# Mutations in a minibinder against a Streptomyces ACT domain-containing protein

An arginine in a loop stood apart from the rest of the binding site, which lay along a helix and neighbouring strands. The target was an ACT domain-containing protein from Streptomyces, possibly represented here by a single domain, and the binder was a helical minibinder of 89 residues. All structures and binding effects described here were predicted by computation, and none was measured in an experiment.

Target sequence: MDHYIVSADLVPGNRSTSLRIMATLHSRNADIHEVSFRRRPAGTSVFSAVVCADPERLDHLVAALGRLVHVTGVTARRTPQVLRQP

Starting binder sequence: PPDLFRIFLEALEEEVEEADDAGESDEEFNRRMARVARRLLRRLDRYERSIASAGAGMSEAAVARRLQKARREISLLRTIILDIIRQTA

Predicted starting complex, target first:
């Protein structure tokens, strides 16, 4: 299990997209630690999450997020591993 | 124990779909989402008390871990609700 920052670009106009992203992460056993949302000046939004996930499953997770309607791009990068909290 | 995070996410999705089907204005939608948020927070309070009550039969570490997980999950749900509200403003 490693920590990743997963970022997804969102097209505006659908109110449930962030919920679908969270559900996808959860259903694929990505333990979500943080989320944030940022609106860009051009009107698109960026969903970001810090997750703890199995590195062997990360590619499938990214692919699943990329298939969601209104998601136009997905990246994931590994972060320095953080000491696990109780 | 039930997967509260999944249950709450599904409930939120259903609420958004109901609001969309009803053609709610932004104001009606925001009131709906505020009600949902309050309901989730009350459910968390009940769950936290339930864990504390059952914790007499669990290790302190196990209780702490369950409470930390529950609190994190509710914080994530609050963040999502606020994001949804901001998207309609």
């Amino acid at each position: 299990m490693d920590h990743y920052i997963v970022s997804a670009d969102l097209v505006p106009g659908n109110r449930s997209t962030s919920l679908r992203i969270m559900a996808t992460l959860h259903s694929r056993n990505a333990d979500i630690h943080e989320v944030s949302f940022r609106r860009r000046p051009a009107g698109t939004s960026v969903f970001s999450a810090v997750v703890c996930a199995d590195p062997e499953r990360l590619d499938h997770l990214v692919a699943a997020l990329g298939r969601l309607v209104h998601v136009t791009g997905v990246t994931a990068r590994r972060t320095p591993q953080v000491l696990r909290q109780p | 124990p039930p997967d509260l995070f999944r249950i709450f996410l599904e409930a939120l999705e259903e609420e958004v779909e109901e609001a969309d089907d009803a053609g709610e204005s932004d104001e009606e939608f925001n009131r709906r989402m505020a009600r949902v948020a309050r309901r989730l927070l009350r459910r968390l309070d009940r769950y936290e008390r339930s864990i504390a009550s059952a914790g007499a039969g669990m290790s302190e570490a196990a209780v702490a871990r369950r409470l930390q997980k529950a609190r994190r999950e509710i914080s994530l749900l609050r963040t999502i609700i606020l994001d949804i509200i901001r998207q309609t403003a």

In the starting design, binder helix 1 lay against the target helix, and helix 3 reached across to the strands. Each mutant was made from the running best and compared with it.

## Helix 1 and the end of helix 3

Val16→Asn changed a residue of binder helix 1 that rested against target Arg15 and Ser16. The mutant was far inferior by the score. No reliable binding pose emerged, so its contacts could not be read. Asparagine is polar and a poor helix former, and either property may have unsettled this spot.

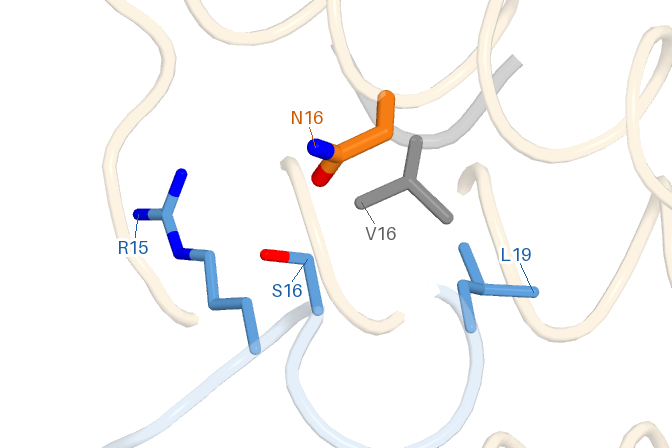
Val16→Asn is shown near target Arg15, Ser16 and Leu19, with the old side chain in gray, the new one in orange and target residues in blue. Dashes in these pictures mark polar contacts in a single prediction; the text goes by what most predictions agree on, which may be fewer bonds.

Near the end of helix 3, Gln87→Glu replaced a glutamine that only grazed target Arg39. The predicted effect was neutral, and the mutation was not kept. The glutamate lay against target Phe37 but formed no salt bridge, so its charge apparently added little in this setting.

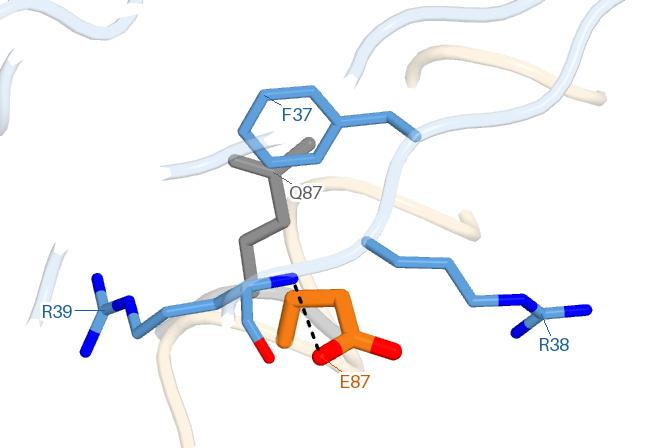
Gln87→Glu is shown with target Phe37, Arg38 and Arg39, the old binder laid onto the new pose.

Leu12→Tyr put an aromatic ring in helix 1 where leucine had met target Leu19. Its predicted effect was strongly negative. The binder could no longer be placed with confidence, possibly because the long, rigid side chain did not fit between the helices.

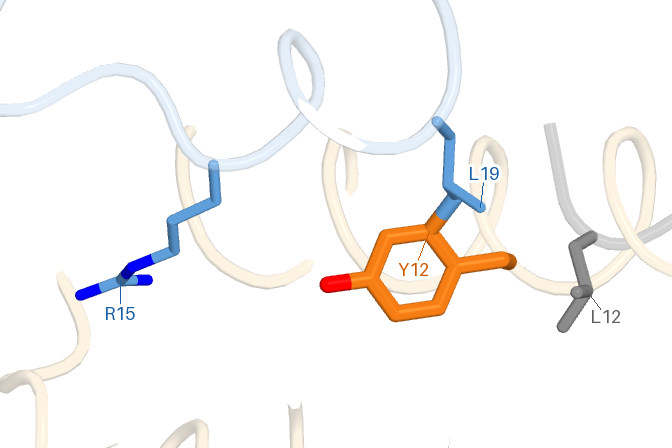
Leu12→Tyr is shown with target Arg15 and Leu19.

One turn earlier, Leu9→Ala shortened a side chain that sat against target Met22 and Ala23. By the score, this mutant was much inferior to the running best. Alanine made no lasting contact with the target, and binder Phe5 also lost its contact with target Ile32. The leucine probably filled a hydrophobic space and helped seat its neighbours.

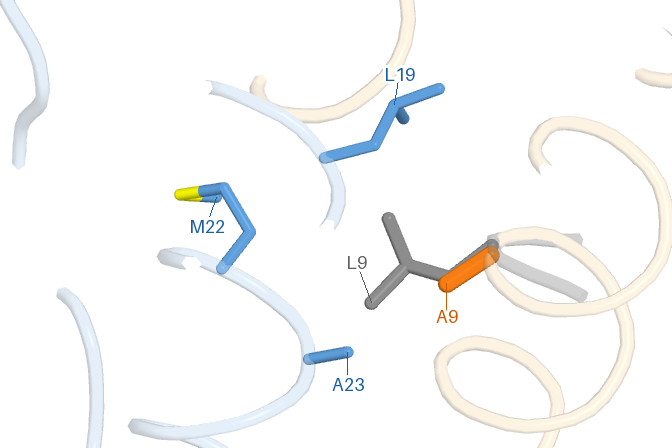
Leu9→Ala is shown with target Leu19, Met22 and Ala23.

## The Arg15 loop and the target helix

Asp20→Glu lengthened the helix 1 acid that formed a salt bridge with target Arg15. The score was essentially unchanged, and the starting design remained the running best. Glutamate hardly reached the arginine, but binder Asp26 took up a salt bridge with it, which may have offset the loss.

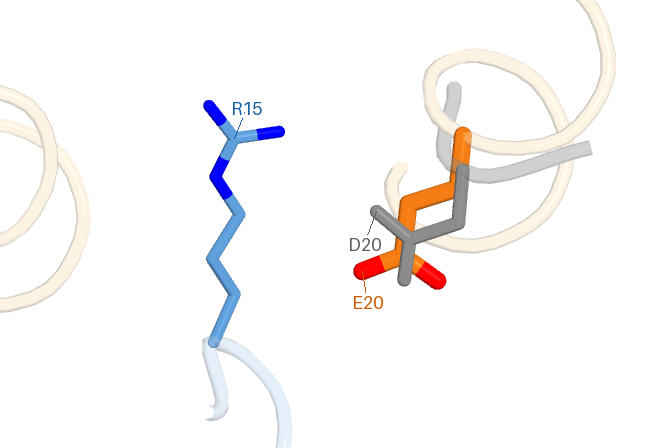
Asp20→Glu is shown with target Arg15.

Binder Arg6, early in helix 1, had only marginal contact with target His26 before the mutation Arg6→Thr. The predicted effect was negative. Threonine formed a hydrogen bond to that histidine, while binder Asp3 stopped packing against it. The new bond perhaps failed to repay the lost packing or threonine's weaker preference for helices.

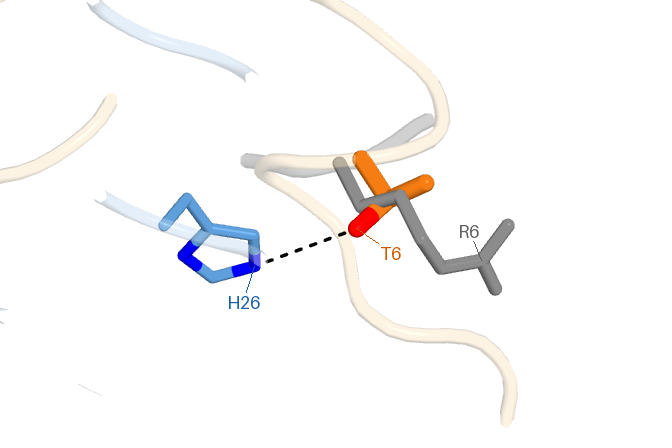
Arg6→Thr is shown with target His26.

Leu9→Met placed a longer, unbranched side chain where the binder's leucine touched target Met22 and Ala23. The mutant proved inferior by the score. Methionine kept those contacts and reached target Leu19. Elsewhere, binder Asp26 paired with target Arg15, and binder Gln87 formed a hydrogen bond to target Ser45. As with alanine, however, binder Phe5 came away from target Ile32, suggesting that leucine's shape seated this end of the helix better.

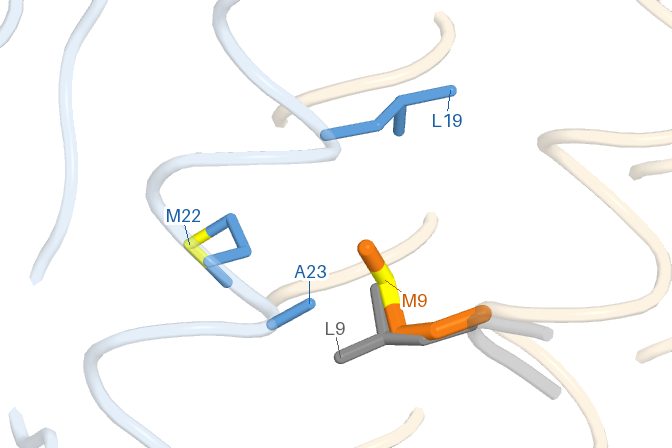
Leu9→Met is shown with target Leu19, Met22 and Ala23.

## Helix 3 and the target strands

Ile84→Gln exchanged a hydrophobic helix 3 residue, in contact with target Leu19, for a polar one. The predicted effect was positive, and this mutant became the running best. Glutamine formed a hydrogen bond to the backbone of target Arg15 and leaned on target Phe37, while binder Asp26 gained a salt bridge to the same arginine. The position seemed to suit a side chain that could both pack and offer a partner to nearby polar groups.

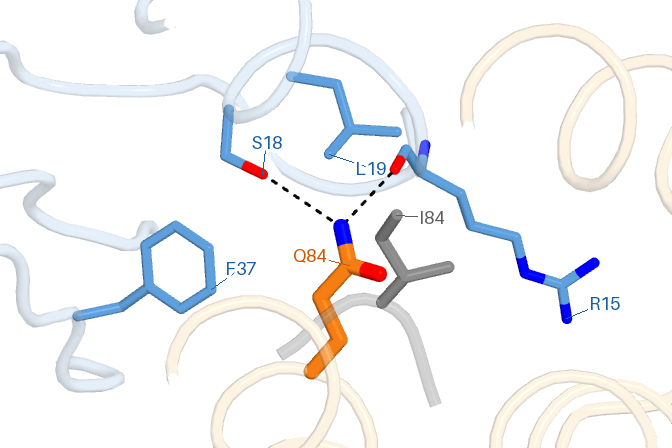
Ile84→Gln is shown with target Arg15, Ser18, Leu19 and Phe37.

With binder Gln84 carried forward, Leu76→Tyr enlarged a helix 3 residue that lay on target Ile32, Glu34 and Val35. The result was inferior by the score. Tyrosine added contacts with target Met22 and His33 and hydrogen bonds to the target backbone at Ile32 and His33. However, binder Phe5 lost target Ile32, and binder Arg72 lost its salt bridge to target Asp31. The larger ring probably made room for itself at its neighbours' expense.

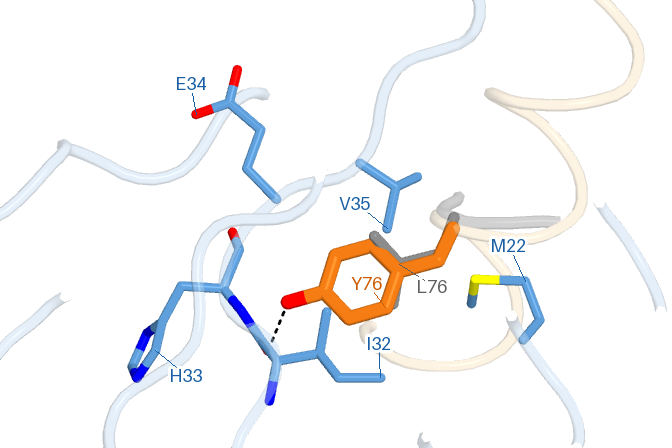
Leu76→Tyr is shown with target Met22, Ile32, His33, Glu34 and Val35.

## The binder surface around Arg15

Asp20→Pro replaced the helix 1 aspartate that paired with target Arg15. The predicted effect was large and negative, and no dependable pose was obtained. Proline removes the charge and lacks the backbone amide hydrogen that a helix uses. Since glutamate had been tolerated, either loss could have been responsible.

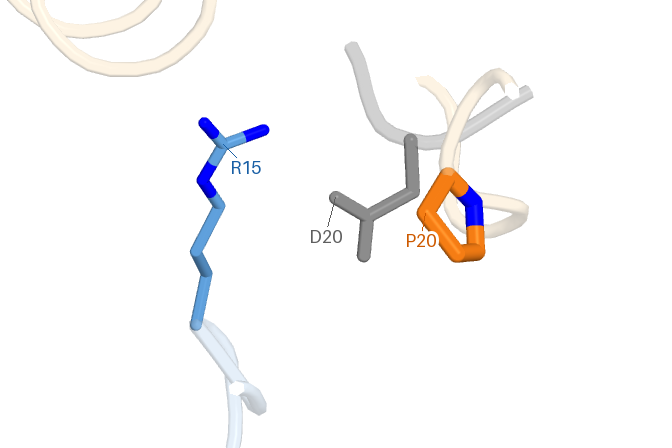
Asp20→Pro is shown with target Arg15, the mutant laid onto the earlier design's pose.

In the binder loop after helix 1, Ser25→Tyr altered a residue that just brushed target Arg15. By the score, the mutant was inferior. The ring settled against the arginine, but the salt bridge from binder Asp26 disappeared. Aromatic packing was apparently a poor exchange for that charge pair.

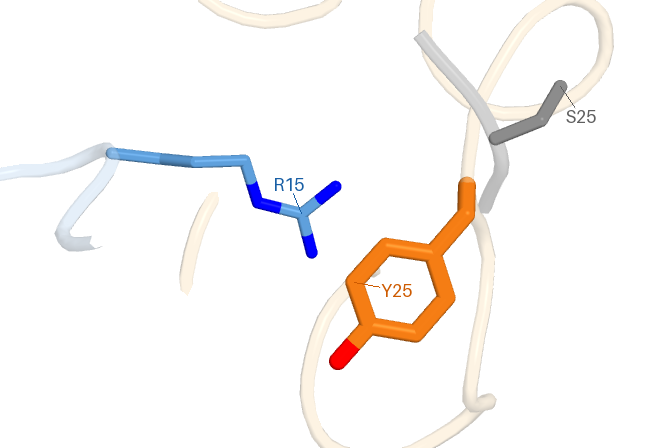
Ser25→Tyr is shown with target Arg15.

## The binder's N-terminal loop

Binder Asp3 lay against target His26 and formed a hydrogen bond with it, and Asp3→Val made this position nonpolar. The mutation had a negative predicted effect. Valine found no stable contact, and the binder also lost the contacts of Phe5 with target Ile32, Leu9 with target Leu19, and Gln87 with target Arg39. Such scattered losses suggested that the aspartate helped to orient the whole binder.

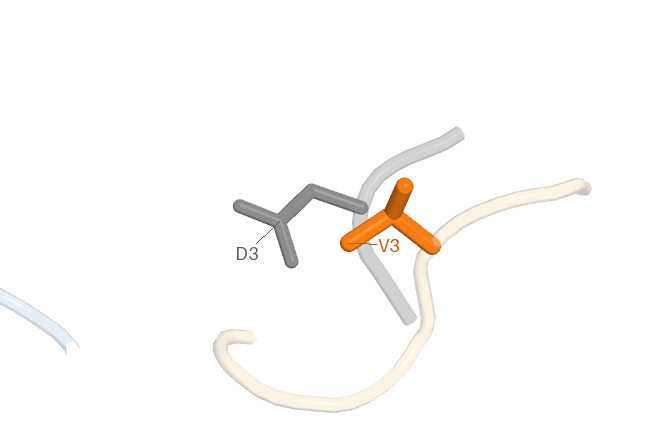
Asp3→Val is shown with the old binder laid onto the new pose and no target residue close enough to be drawn.

Asp3→Lys reversed the charge of the same partner of target His26. This mutant was inferior to the running best by the score. Lysine did not engage the target steadily, and binder Phe5 again left target Ile32. Binder Gln84 also traded its hydrogen bond to the target Arg15 backbone for contact with target Leu19. Together, the valine and lysine mutants pointed to a need for a hydrogen bond acceptor beside the histidine.

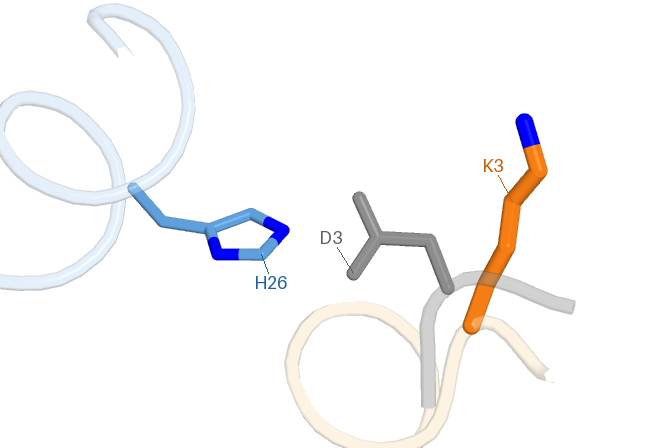
Asp3→Lys is shown with target His26.

## The surfaces at target Arg39 and Leu19

In the running best, binder Gln87 touched target Phe37 and shared a backbone hydrogen bond with target Arg39. Gln87→Tyr was neutral in its predicted effect and was not retained. Tyrosine made no persistent contact, and binder Asp3 lost its packing against target His26. The glutamine's contacts therefore seemed to have contributed little.

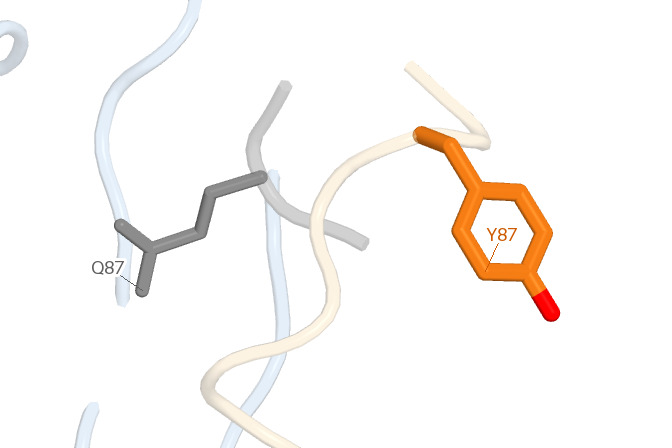
Gln87→Tyr is shown with the old binder laid onto the new pose and no target residue near enough to be drawn.

Leu12→Asn introduced a smaller, polar side chain where helix 1 met target Leu19. The predicted effect was negative. Asparagine still touched that leucine, but binder Leu9 no longer did. Taken with the tyrosine mutant, this suggested a preference for a medium-sized aliphatic residue.

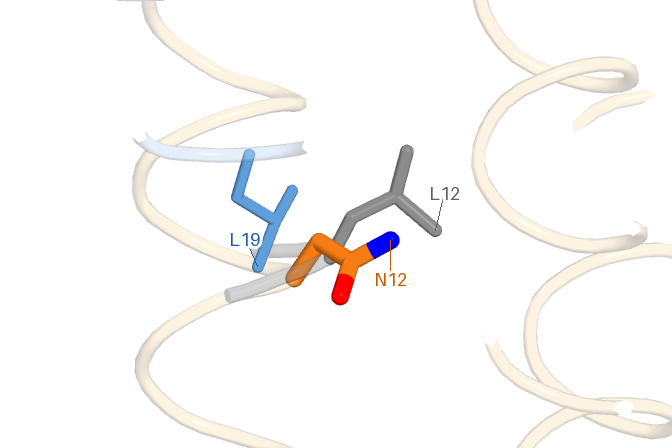
Leu12→Asn is shown with target Leu19.

Thr88→Ile changed a residue at the end of helix 3 that had no consistent target contact. The mutant came out inferior by the score. Isoleucine only skimmed target Arg39, and the contacts did not explain the result.

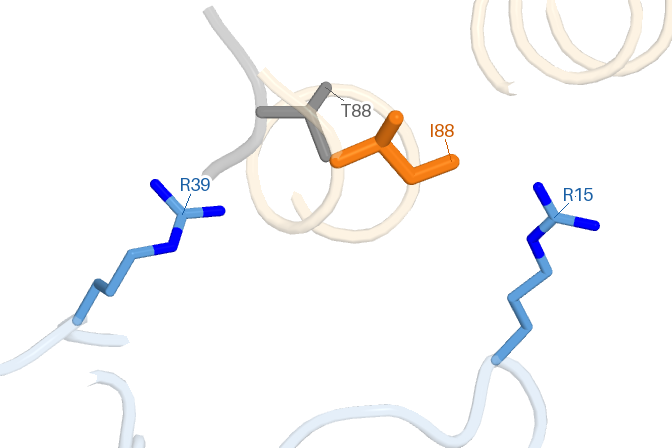
Thr88→Ile is shown with target Arg15 and Arg39.

Gln87→Glu was tested again, now alongside binder Gln84, replacing the glutamine that contacted target Phe37 and Arg39. The mutant was far superior by the score and became the running best. Glutamate lay along target Phe37, Arg38 and Arg39 and formed a hydrogen bond to the Arg39 backbone. Binder Ser25 gained a backbone hydrogen bond with target Arg15 as binder Gln84 lost its bond to that residue, and binder Ile80 reached target Ser36.

An acid plausibly suited this arginine-bearing strand, although no salt bridge formed there. Because the same mutation had been neutral alongside binder Ile84, its predicted benefit appeared to depend on Gln84.

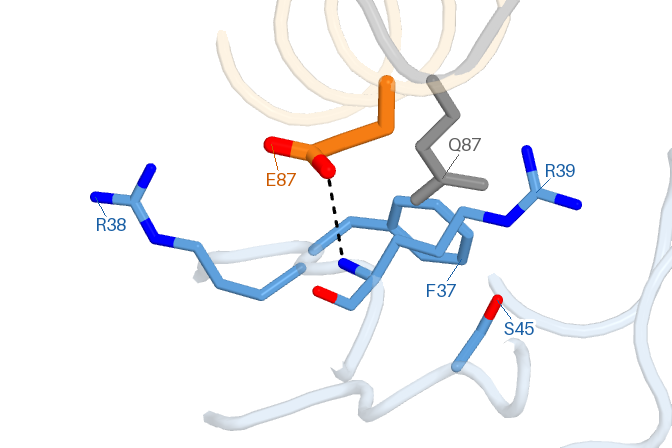
Gln87→Glu is shown with target Phe37, Arg38, Arg39 and Ser45.

## The whole interface

The best design overall was Ile84→Gln/Gln87→Glu. It was far superior to the starting design by the score, and its interface was predicted with confidence.

Final binder sequence: PPDLFRIFLEALEEEVEEADDAGESDEEFNRRMARVARRLLRRLDRYERSIASAGAGMSEAAVARRLQKARREISLLRTIILDQIRETA

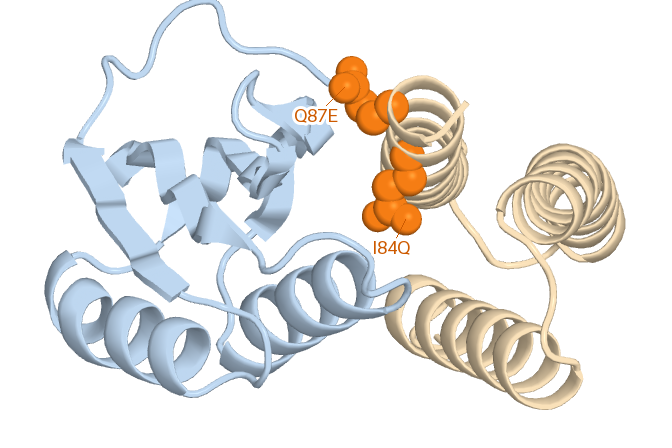
The final complex is shown with the target in pale blue, the binder in pale orange and the side chains of Ile84→Gln/Gln87→Glu as orange spheres.

Along the target helix, the predictions favored closely fitting aliphatic side chains at binder Leu9, Leu12 and Val16, with Leu76 playing a similar part on the strands. They favored acids at either end of that helix: binder Asp3 at target His26, and binder Asp20 and Asp26 around target Arg15, although Asp26 was never itself mutated. Near target Phe37, they preferred a polar pair, with binder Gln84 hydrogen bonded to target Ser18 in the final design and binder Glu87 to the target Arg39 backbone.

The predictions disfavored changing the size or polarity of the aliphatic residues, placing proline at binder position 20, and putting a nonpolar or basic residue at position 3. They also disfavored added contacts that displaced existing ones, particularly the contact between binder Phe5 and target Ile32.